The target is a PadR family transcriptional regulator from Bacteroidota. Its binding site spans helices, strands and a loop, and mixes positively charged side chains with small nonpolar patches. All structures and binding outcomes here are computed predictions, not laboratory measurements.

Target sequence: MNESIGSLEETILLLVLVMQDEAYGVSVGEEYQKQTGKSISIPAIHTVLKRLEKKGFLTSTMGGATTERGGRKKRLFEITKSGYKIIADLRDTRNNLWKIAPQLNMA

Starting minibinder, 93 residues: MTIEELIAALPNLPRREFERSMRRVIREARRLRREWRRAVRRGDKAGARAAEDGVDDIEIFWLGASPGIPKSDPLAQRLDRLLEAVMDEIAAQ

The predicted pose of the binder on its target:
């Protein structure tokens, strides 16, 4: 295993995948709160995004969001093949473990 | 003090220190634009990206600080226009 990612990194990678060409620091932070109910600072989101790019799991370009023209330019992130593979492998591992886990009644 | 720490402090500074700090931030953004232009002319992709990252950091911290600063402030307007112009230039590359 030459690279690993934490839970926040995995979540942010999934958010970038879901958001496609609209993922940048502010939009990812807003979507994070929408999906998880938790807040995180925009600088912290941006730090994670840059770290994921350095690891090769994201790429980025400076540009505008595809759904808004004439707005302020921002650094837009996209998932790479490596980024997709690492979160897909984590999903598959979790799915396999759930599949074989005993059904417990914890109520 | 890093430029990011300086930006984060802006809403809480007395006027004289605020103006001095704003002018330093504006100067840094202009310096990064010049470094970016030189790197692009030389084909220095790593240098260009480093300058872009510096501008991105200023923008991100400015987004956090600017709600605490009057929108009518002439230095705040100057920084905002400069950042927009720099980002537009980078995106056009």
């Amino acid at each position: 295993m030459n690279e690993s990612i934490g839970s926040l990194e995995e979540t942010i990678l999934l958010l970038v995948l879901v958001m496609q060409d609209e993922a940048y620091g502010v939009s990812v932070g807003e979507e994070y709160q929408k999906q998880t109910g938790k807040s995180i600072s925009i600088p912290a989101i941006h730090t994670v995004l840059k770290r994921l790019e350095k690891k090769g799991f994201l790429t980025s370009t400076m540009g505008g969001a595809t759904t808004e023209r004439g707005g302020r330019k921002k650094r837009l992130f996209e998932i790479t093949k490596s980024g997709y593979k690492i979160i897909a492998d984590l999903r598959d591992t979790r799915n396999n473990l759930w599949k074989i886990a005993p059904q417990l009644n914890m109520a | 003090m890093t430029i990011e720490e300086l930006i984060a402090a802006l809403p809480n500074l007395p006027r004289r220190e605020f103006e001095r700090s704003m002018r330093r931030v504006i100067r840094e953004a202009r310096r990064l634009r010049r470094e970016w232009r030189r790197a692009v002319r030389r084909g220095d992709k790593a240098g260009a990206r480093a300058a872009e990252d510096g501008v991105d950091d200023i923008e991100i911290f400015w987004l956090g600080a600017s709600p605490g600063i009057p929108k009518s402030d002439p230095l705040a307007q100057r920084l905002d226009r400069l950042l927009e112009a720099v980002m537009d230039e980078i995106a056009a590359q």

On the binder's helix 3, E52 and D56 form salt bridges with target R75, D57 with target K50, E59 with target R72, and R49 with target E53. Binder I60 rests against target I42, P43 and H46, and binder F61 also meets P43. On helix 4, binder D80 and D88 pair with target R72 and K73 respectively, while binder M87, I90 and A91 cover the surface around target M62 and K73. This design is the first running best.

## Trial 1: position 80

Q: How would D80->N change the binder's engagement with the target?

A: It strengthens predicted engagement. On helix 4, D80 makes a salt bridge and a backbone hydrogen bond with target R72, whereas the neutral, similarly sized asparagine only grazes that residue. The contacts do not explain the gain. The swap is carried forward.

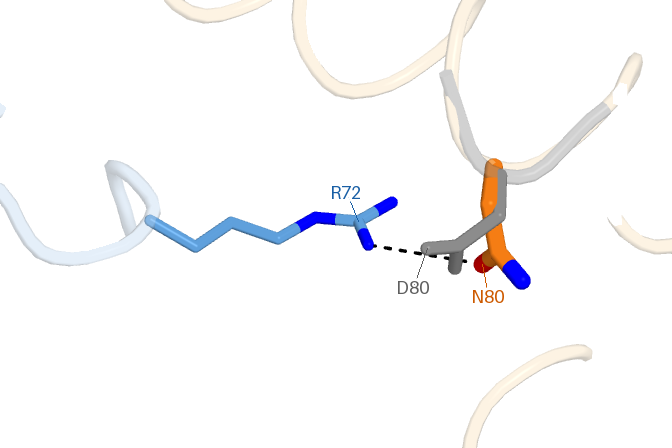
D80->N beside target R72, with the old side chain in gray, the new one in orange and the target in blue. Each close-up shows one of several predicted models, with close polar atoms joined by dashes; the text goes by what most predictions agree on, which may be fewer bonds.

## Trial 2: position 90

Q: True or false: the I90->L variant would outperform the running best in binding the target.

A: False, it is predicted to underperform badly. I90, near the end of helix 4, lies against target M62, and with leucine the binder cannot be placed reliably. Both side chains are nonpolar and equal in size, so the branching of isoleucine may matter. I90 stays.

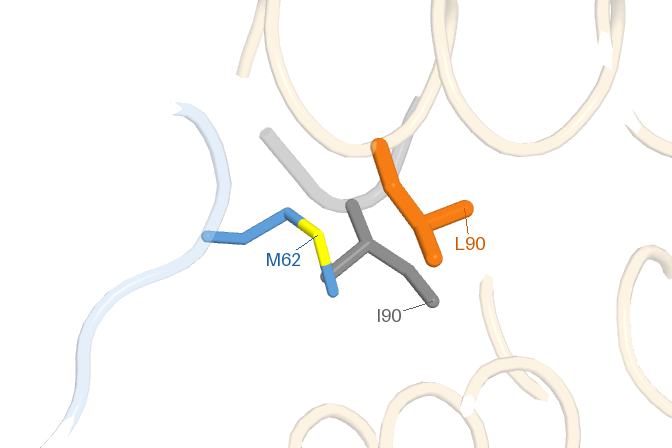
I90->L, shown with target M62.

## Trial 3: position 83

Q: Does L83->Q weaken or strengthen binding to the target?

A: It strengthens modelled binding. Leucine and the more polar glutamine both make only glancing contact with target R72 from helix 4, but binder M87, a turn away, now settles against that arginine. The benefit may therefore be indirect. The running best becomes D80->N/L83->Q.

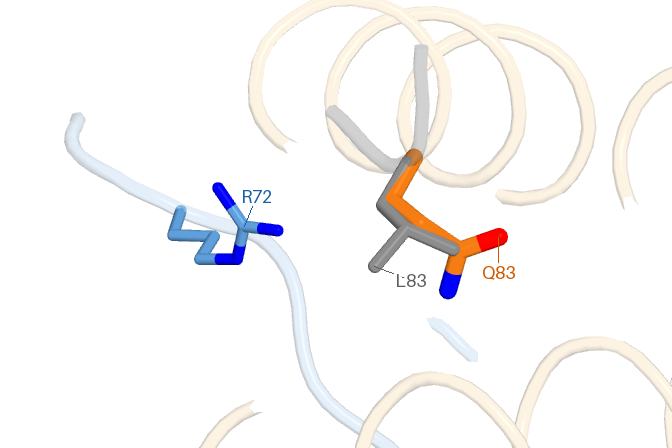
L83->Q near target R72.

## Trial 4: position 88

Q: Is binding to the target preserved, improved, or reduced following D88->I?

A: Greatly reduced, by prediction. The salt bridge from helix 4 to target K73 gives way to nonpolar contact with the same lysine. A branched, greasy side chain may be a poor neighbor for that charge. D88 is kept.

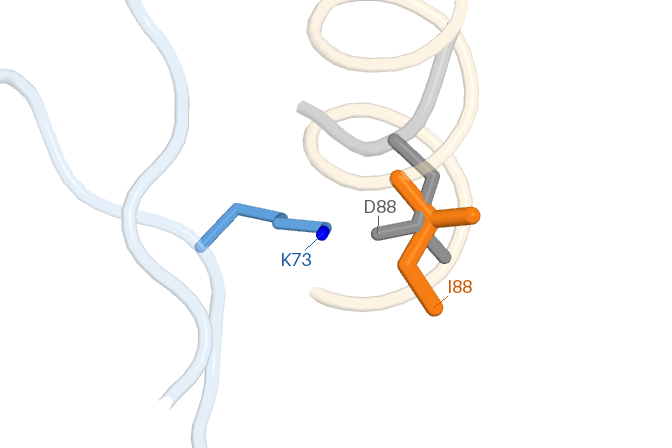
D88->I beside target K73.

## Trial 5: position 57

Q: Is the D57->E variant an improvement over the running best for binding the target?

A: No, it is predicted to be on par. In the running best, D57 on helix 3 hydrogen bonds to target H46 and forms a salt bridge with target K50. Glutamate does the same, suggesting there is room for its extra length. D57 stays.

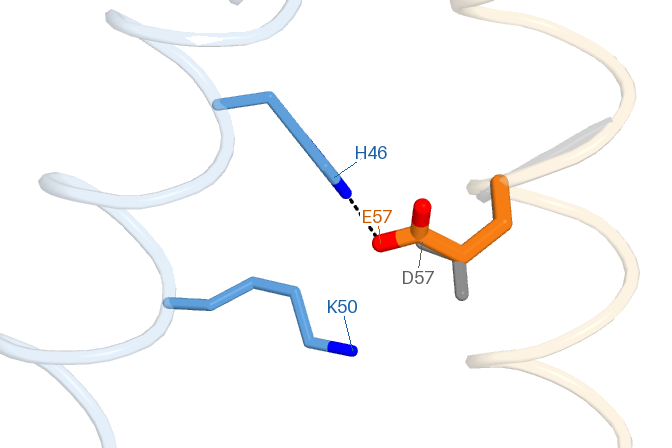
D57->E with target H46 and K50.

## Trial 6: position 88

Q: How would D88->N change the binder's engagement with the target?

A: It leaves predicted engagement about the same. Asparagine gives up the salt bridge to target K73 and only brushes target G71 and K73. Elsewhere, binder I3 and E4 meet target P43 as binder F61 leaves it, and E4 hydrogen bonds to target S41.

Those contacts may compensate, or the bridge may be dispensable. Either way, lost charge alone seems unlikely to explain the isoleucine result. The swap is not kept.

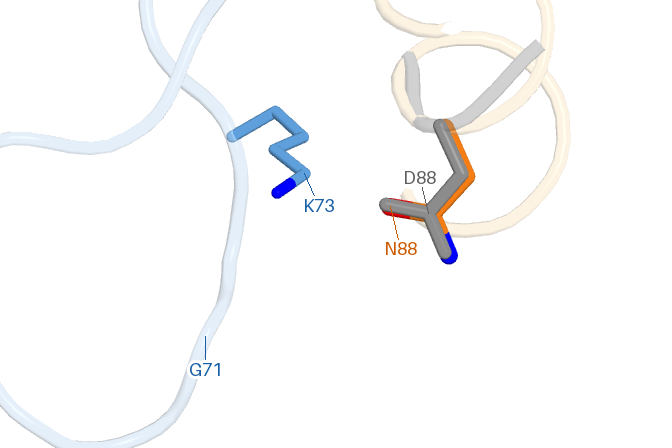
D88->N near target G71 and K73.

## Trial 7: position 57

Q: True or false: the D57->L variant would outperform the running best in binding the target.

A: False, the two are expected to roughly tie. Leucine cannot keep the polar bonds to target H46 and K50, and it just skims H46. Binder D53, a turn earlier on helix 3, takes up a salt bridge with K50, which may cover the loss. The running best is unchanged.

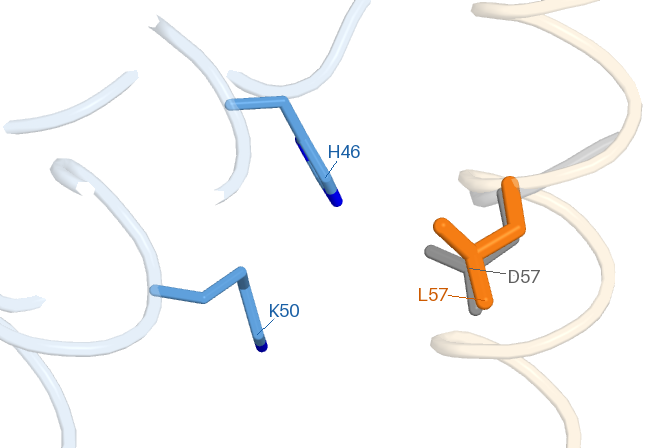
D57->L with target H46 and K50.

## Trial 8: position 91

Q: Does A91->L weaken or strengthen binding to the target?

A: It sharply weakens predicted binding. The methyl group of A91, on helix 4, nestles against target M62 and K73. Leucine yields no dependable bound arrangement, plausibly because it is too large for that space. A91 stays.

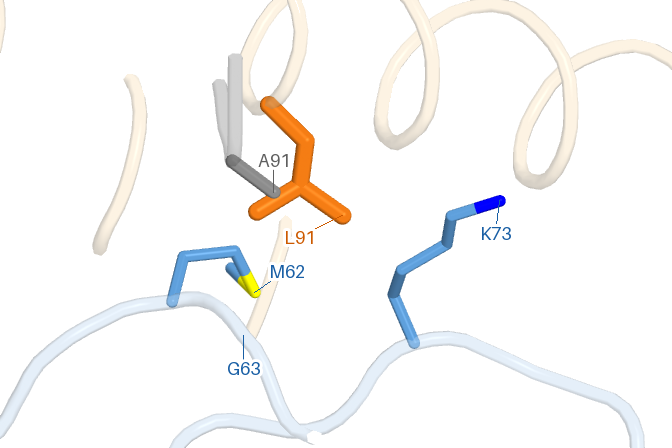
A91->L among target M62, G63 and K73.

## Trial 9: position 61

Q: Is binding to the target preserved, improved, or reduced following F61->W?

A: Computed binding is much reduced. F61 on helix 3 sets its ring against target P43, a common pairing of aromatic and proline. With tryptophan the binder's placement is uncertain; the larger ring may crowd either the interface or the binder's own fold. F61 is retained.

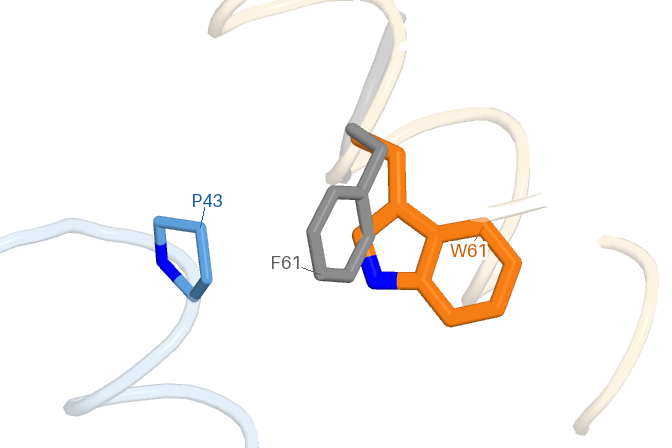
F61->W near target P43, with the variant laid onto the earlier design's pose.

## Trial 10: position 57

Q: Is the D57->Q variant an improvement over the running best for binding the target?

A: No, its predicted binding is comparable. Neutral glutamine loses the bridge to target K50 and touches target H46 only lightly. Binder D53 again pairs with K50, although binder R49 now has its own positive charge near that lysine. As with leucine, the neighboring acid seems able to stand in. D57 remains.

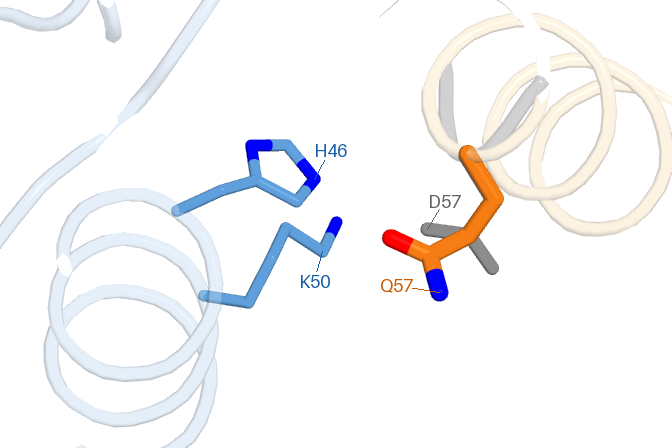
D57->Q with target H46 and K50.

## Trial 11: position 91

Q: How would A91->Y change the binder's engagement with the target?

A: It greatly weakens modelled engagement. Where alanine fits against target M62 and K73, tyrosine leaves the binder without a convincing position on the target. Together with the leucine result, this suggests a tight size limit at the end of helix 4. The swap is dropped.

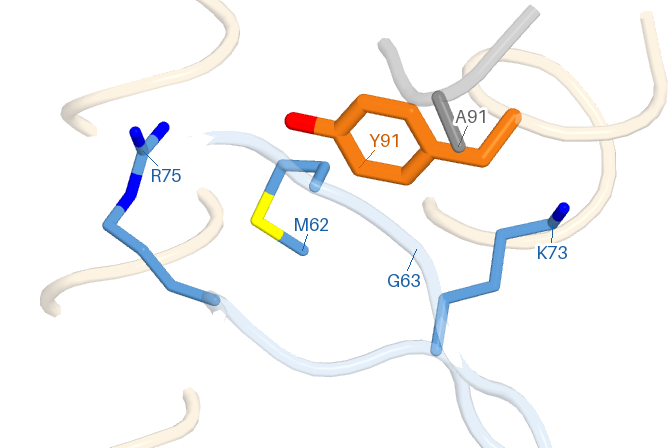
A91->Y among target M62, G63, K73 and R75.

## Trial 12: position 52

Q: True or false: the E52->D variant would outperform the running best in binding the target.

A: False, it is predicted to fall far behind. The shorter acid on helix 3 still pairs with target R75, but binder I60 loses contact with target P43. A hydrogen bond that binder N80 makes to target R72 in the running best also disappears. Holding the bridge with less reach may pull the binder out of position. E52 stays.

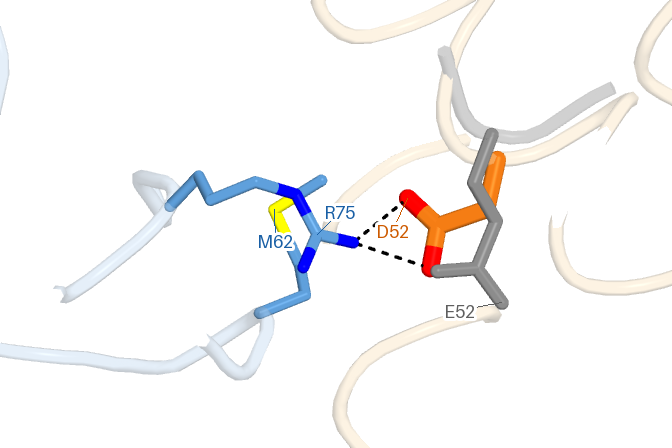
E52->D with target M62 and R75.

## Trial 13: position 60

Q: Does I60->A weaken or strengthen binding to the target?

A: It strengthens predicted binding. Isoleucine on helix 3 contacts target I42, P43 and H46. Alanine keeps only H46, while binder L63 now meets I42, so removing bulk may let the helix sit more comfortably.

Hydrogen bonds from binder R49 to target S60 and from binder N80 to target R72 are lost, as is the close packing of binder D56 against target R75. Since the N80 bond and this position's P43 contact also vanish with E52->D, their loss alone probably does not explain that setback. I60->A joins the running best.

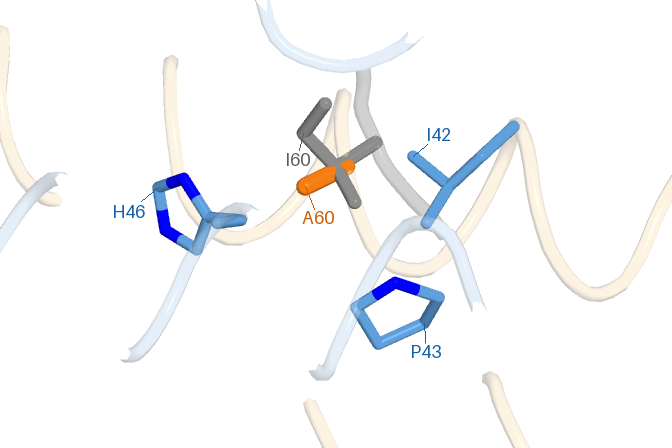
I60->A with target I42, P43 and H46.

## Trial 14: position 56

Q: Is binding to the target preserved, improved, or reduced following D56->E?

A: Reduced, in the prediction. The longer acid on helix 3 keeps the salt bridge to target R75 and adds packing against target M62 and R75. On helix 4, however, binder M87 shifts from target R72 to K73, and binder D88 loses its bridge to K73. The rearrangement as a whole may cost more than the new packing gains. D56 is kept.

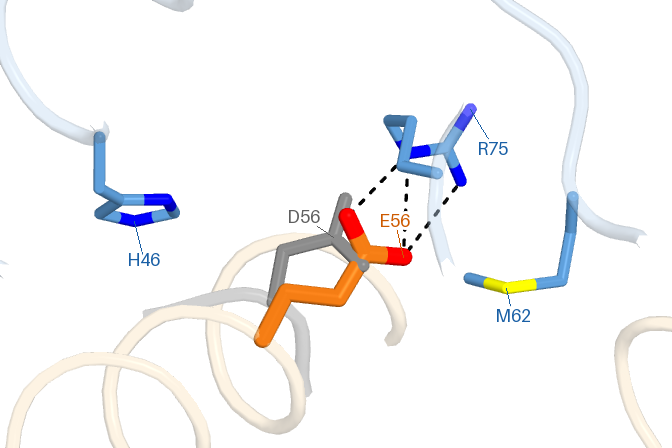
D56->E among target H46, M62 and R75.

## Trial 15: position 52

Q: Is the E52->Y variant an improvement over the running best for binding the target?

A: No, it is a large predicted step backward. A bulky, neutral ring replaces the acid that pairs with target R75, and no trustworthy complex emerges. Lost charge, added bulk or both could be responsible. E52 remains.

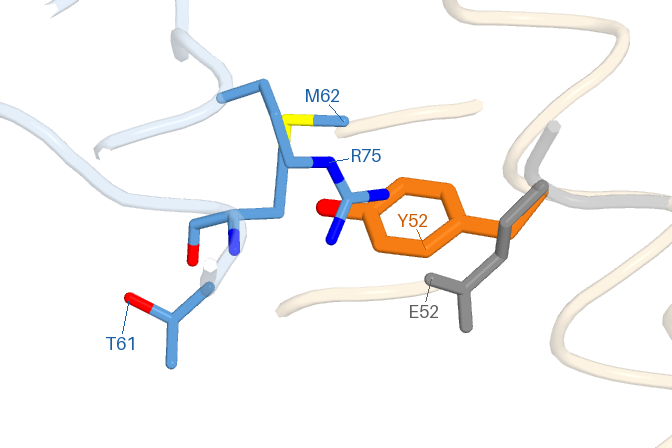
E52->Y near target T61, M62 and R75, with the variant laid onto the earlier design's pose.

## Trial 16: position 52

Q: How would E52->V change the binder's engagement with the target?

A: It severely weakens predicted engagement. Short, nonpolar valine hardly reaches target R75 and cannot form the salt bridge. Binder D56 presses closer to that arginine without making up the difference. With the aspartate and tyrosine results, this suggests that the position needs both the charge and the length of glutamate. The swap is not kept.

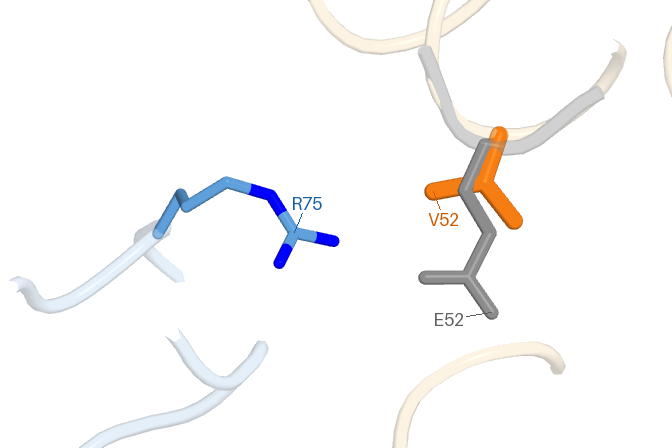
E52->V beside target R75.

## The overall best design

The best design is I60->A/D80->N/L83->Q, from trial 13. It is predicted to bind far better than the start, and its interface is modelled with confidence.

Final sequence: MTIEELIAALPNLPRREFERSMRRVIREARRLRREWRRAVRRGDKAGARAAEDGVDDIEAFWLGASPGIPKSDPLAQRLNRLQEAVMDEIAAQ

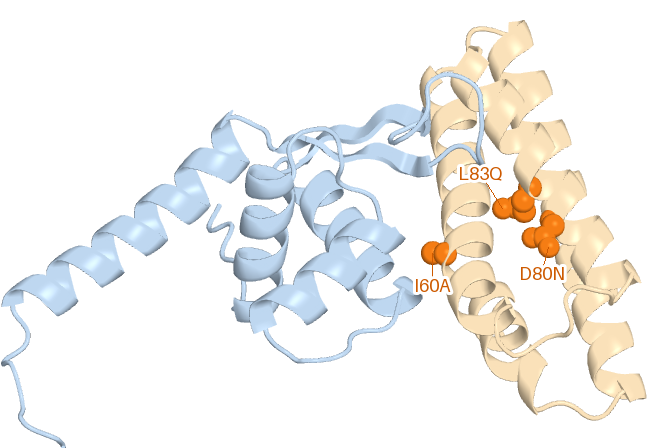
The whole final complex, with the target in pale blue, the binder in pale orange and the side chains of I60->A/D80->N/L83->Q as orange spheres.

## What this target wants

On the binder's helix 3, the predictions favor acids of particular lengths facing target R75: glutamate at 52 and aspartate at 56. They also favor a small alanine at 60 against target H46, with binder F61 on target P43 and binder L63 on target I42. Binder position 57 accepts acidic, neutral polar and nonpolar side chains, perhaps because binder D53 can also serve target K50. The bridges from binder R49 to target E53 and binder E59 to target R72 persist, though no swap tests them.

On helix 4, the predictions favor isoleucine at 90 and alanine at 91 against target M62, with binder M87 spanning target M62 and R72. Neutral amides suit binder positions 80 and 83 near R72, and either aspartate or asparagine suits 88 beside target K73.

They argue against extra bulk at binder positions 61 and 91, isoleucine at 88, and shorter or uncharged side chains at 52. Even conservative swaps, such as leucine at 90 or glutamate at 56, cost predicted binding.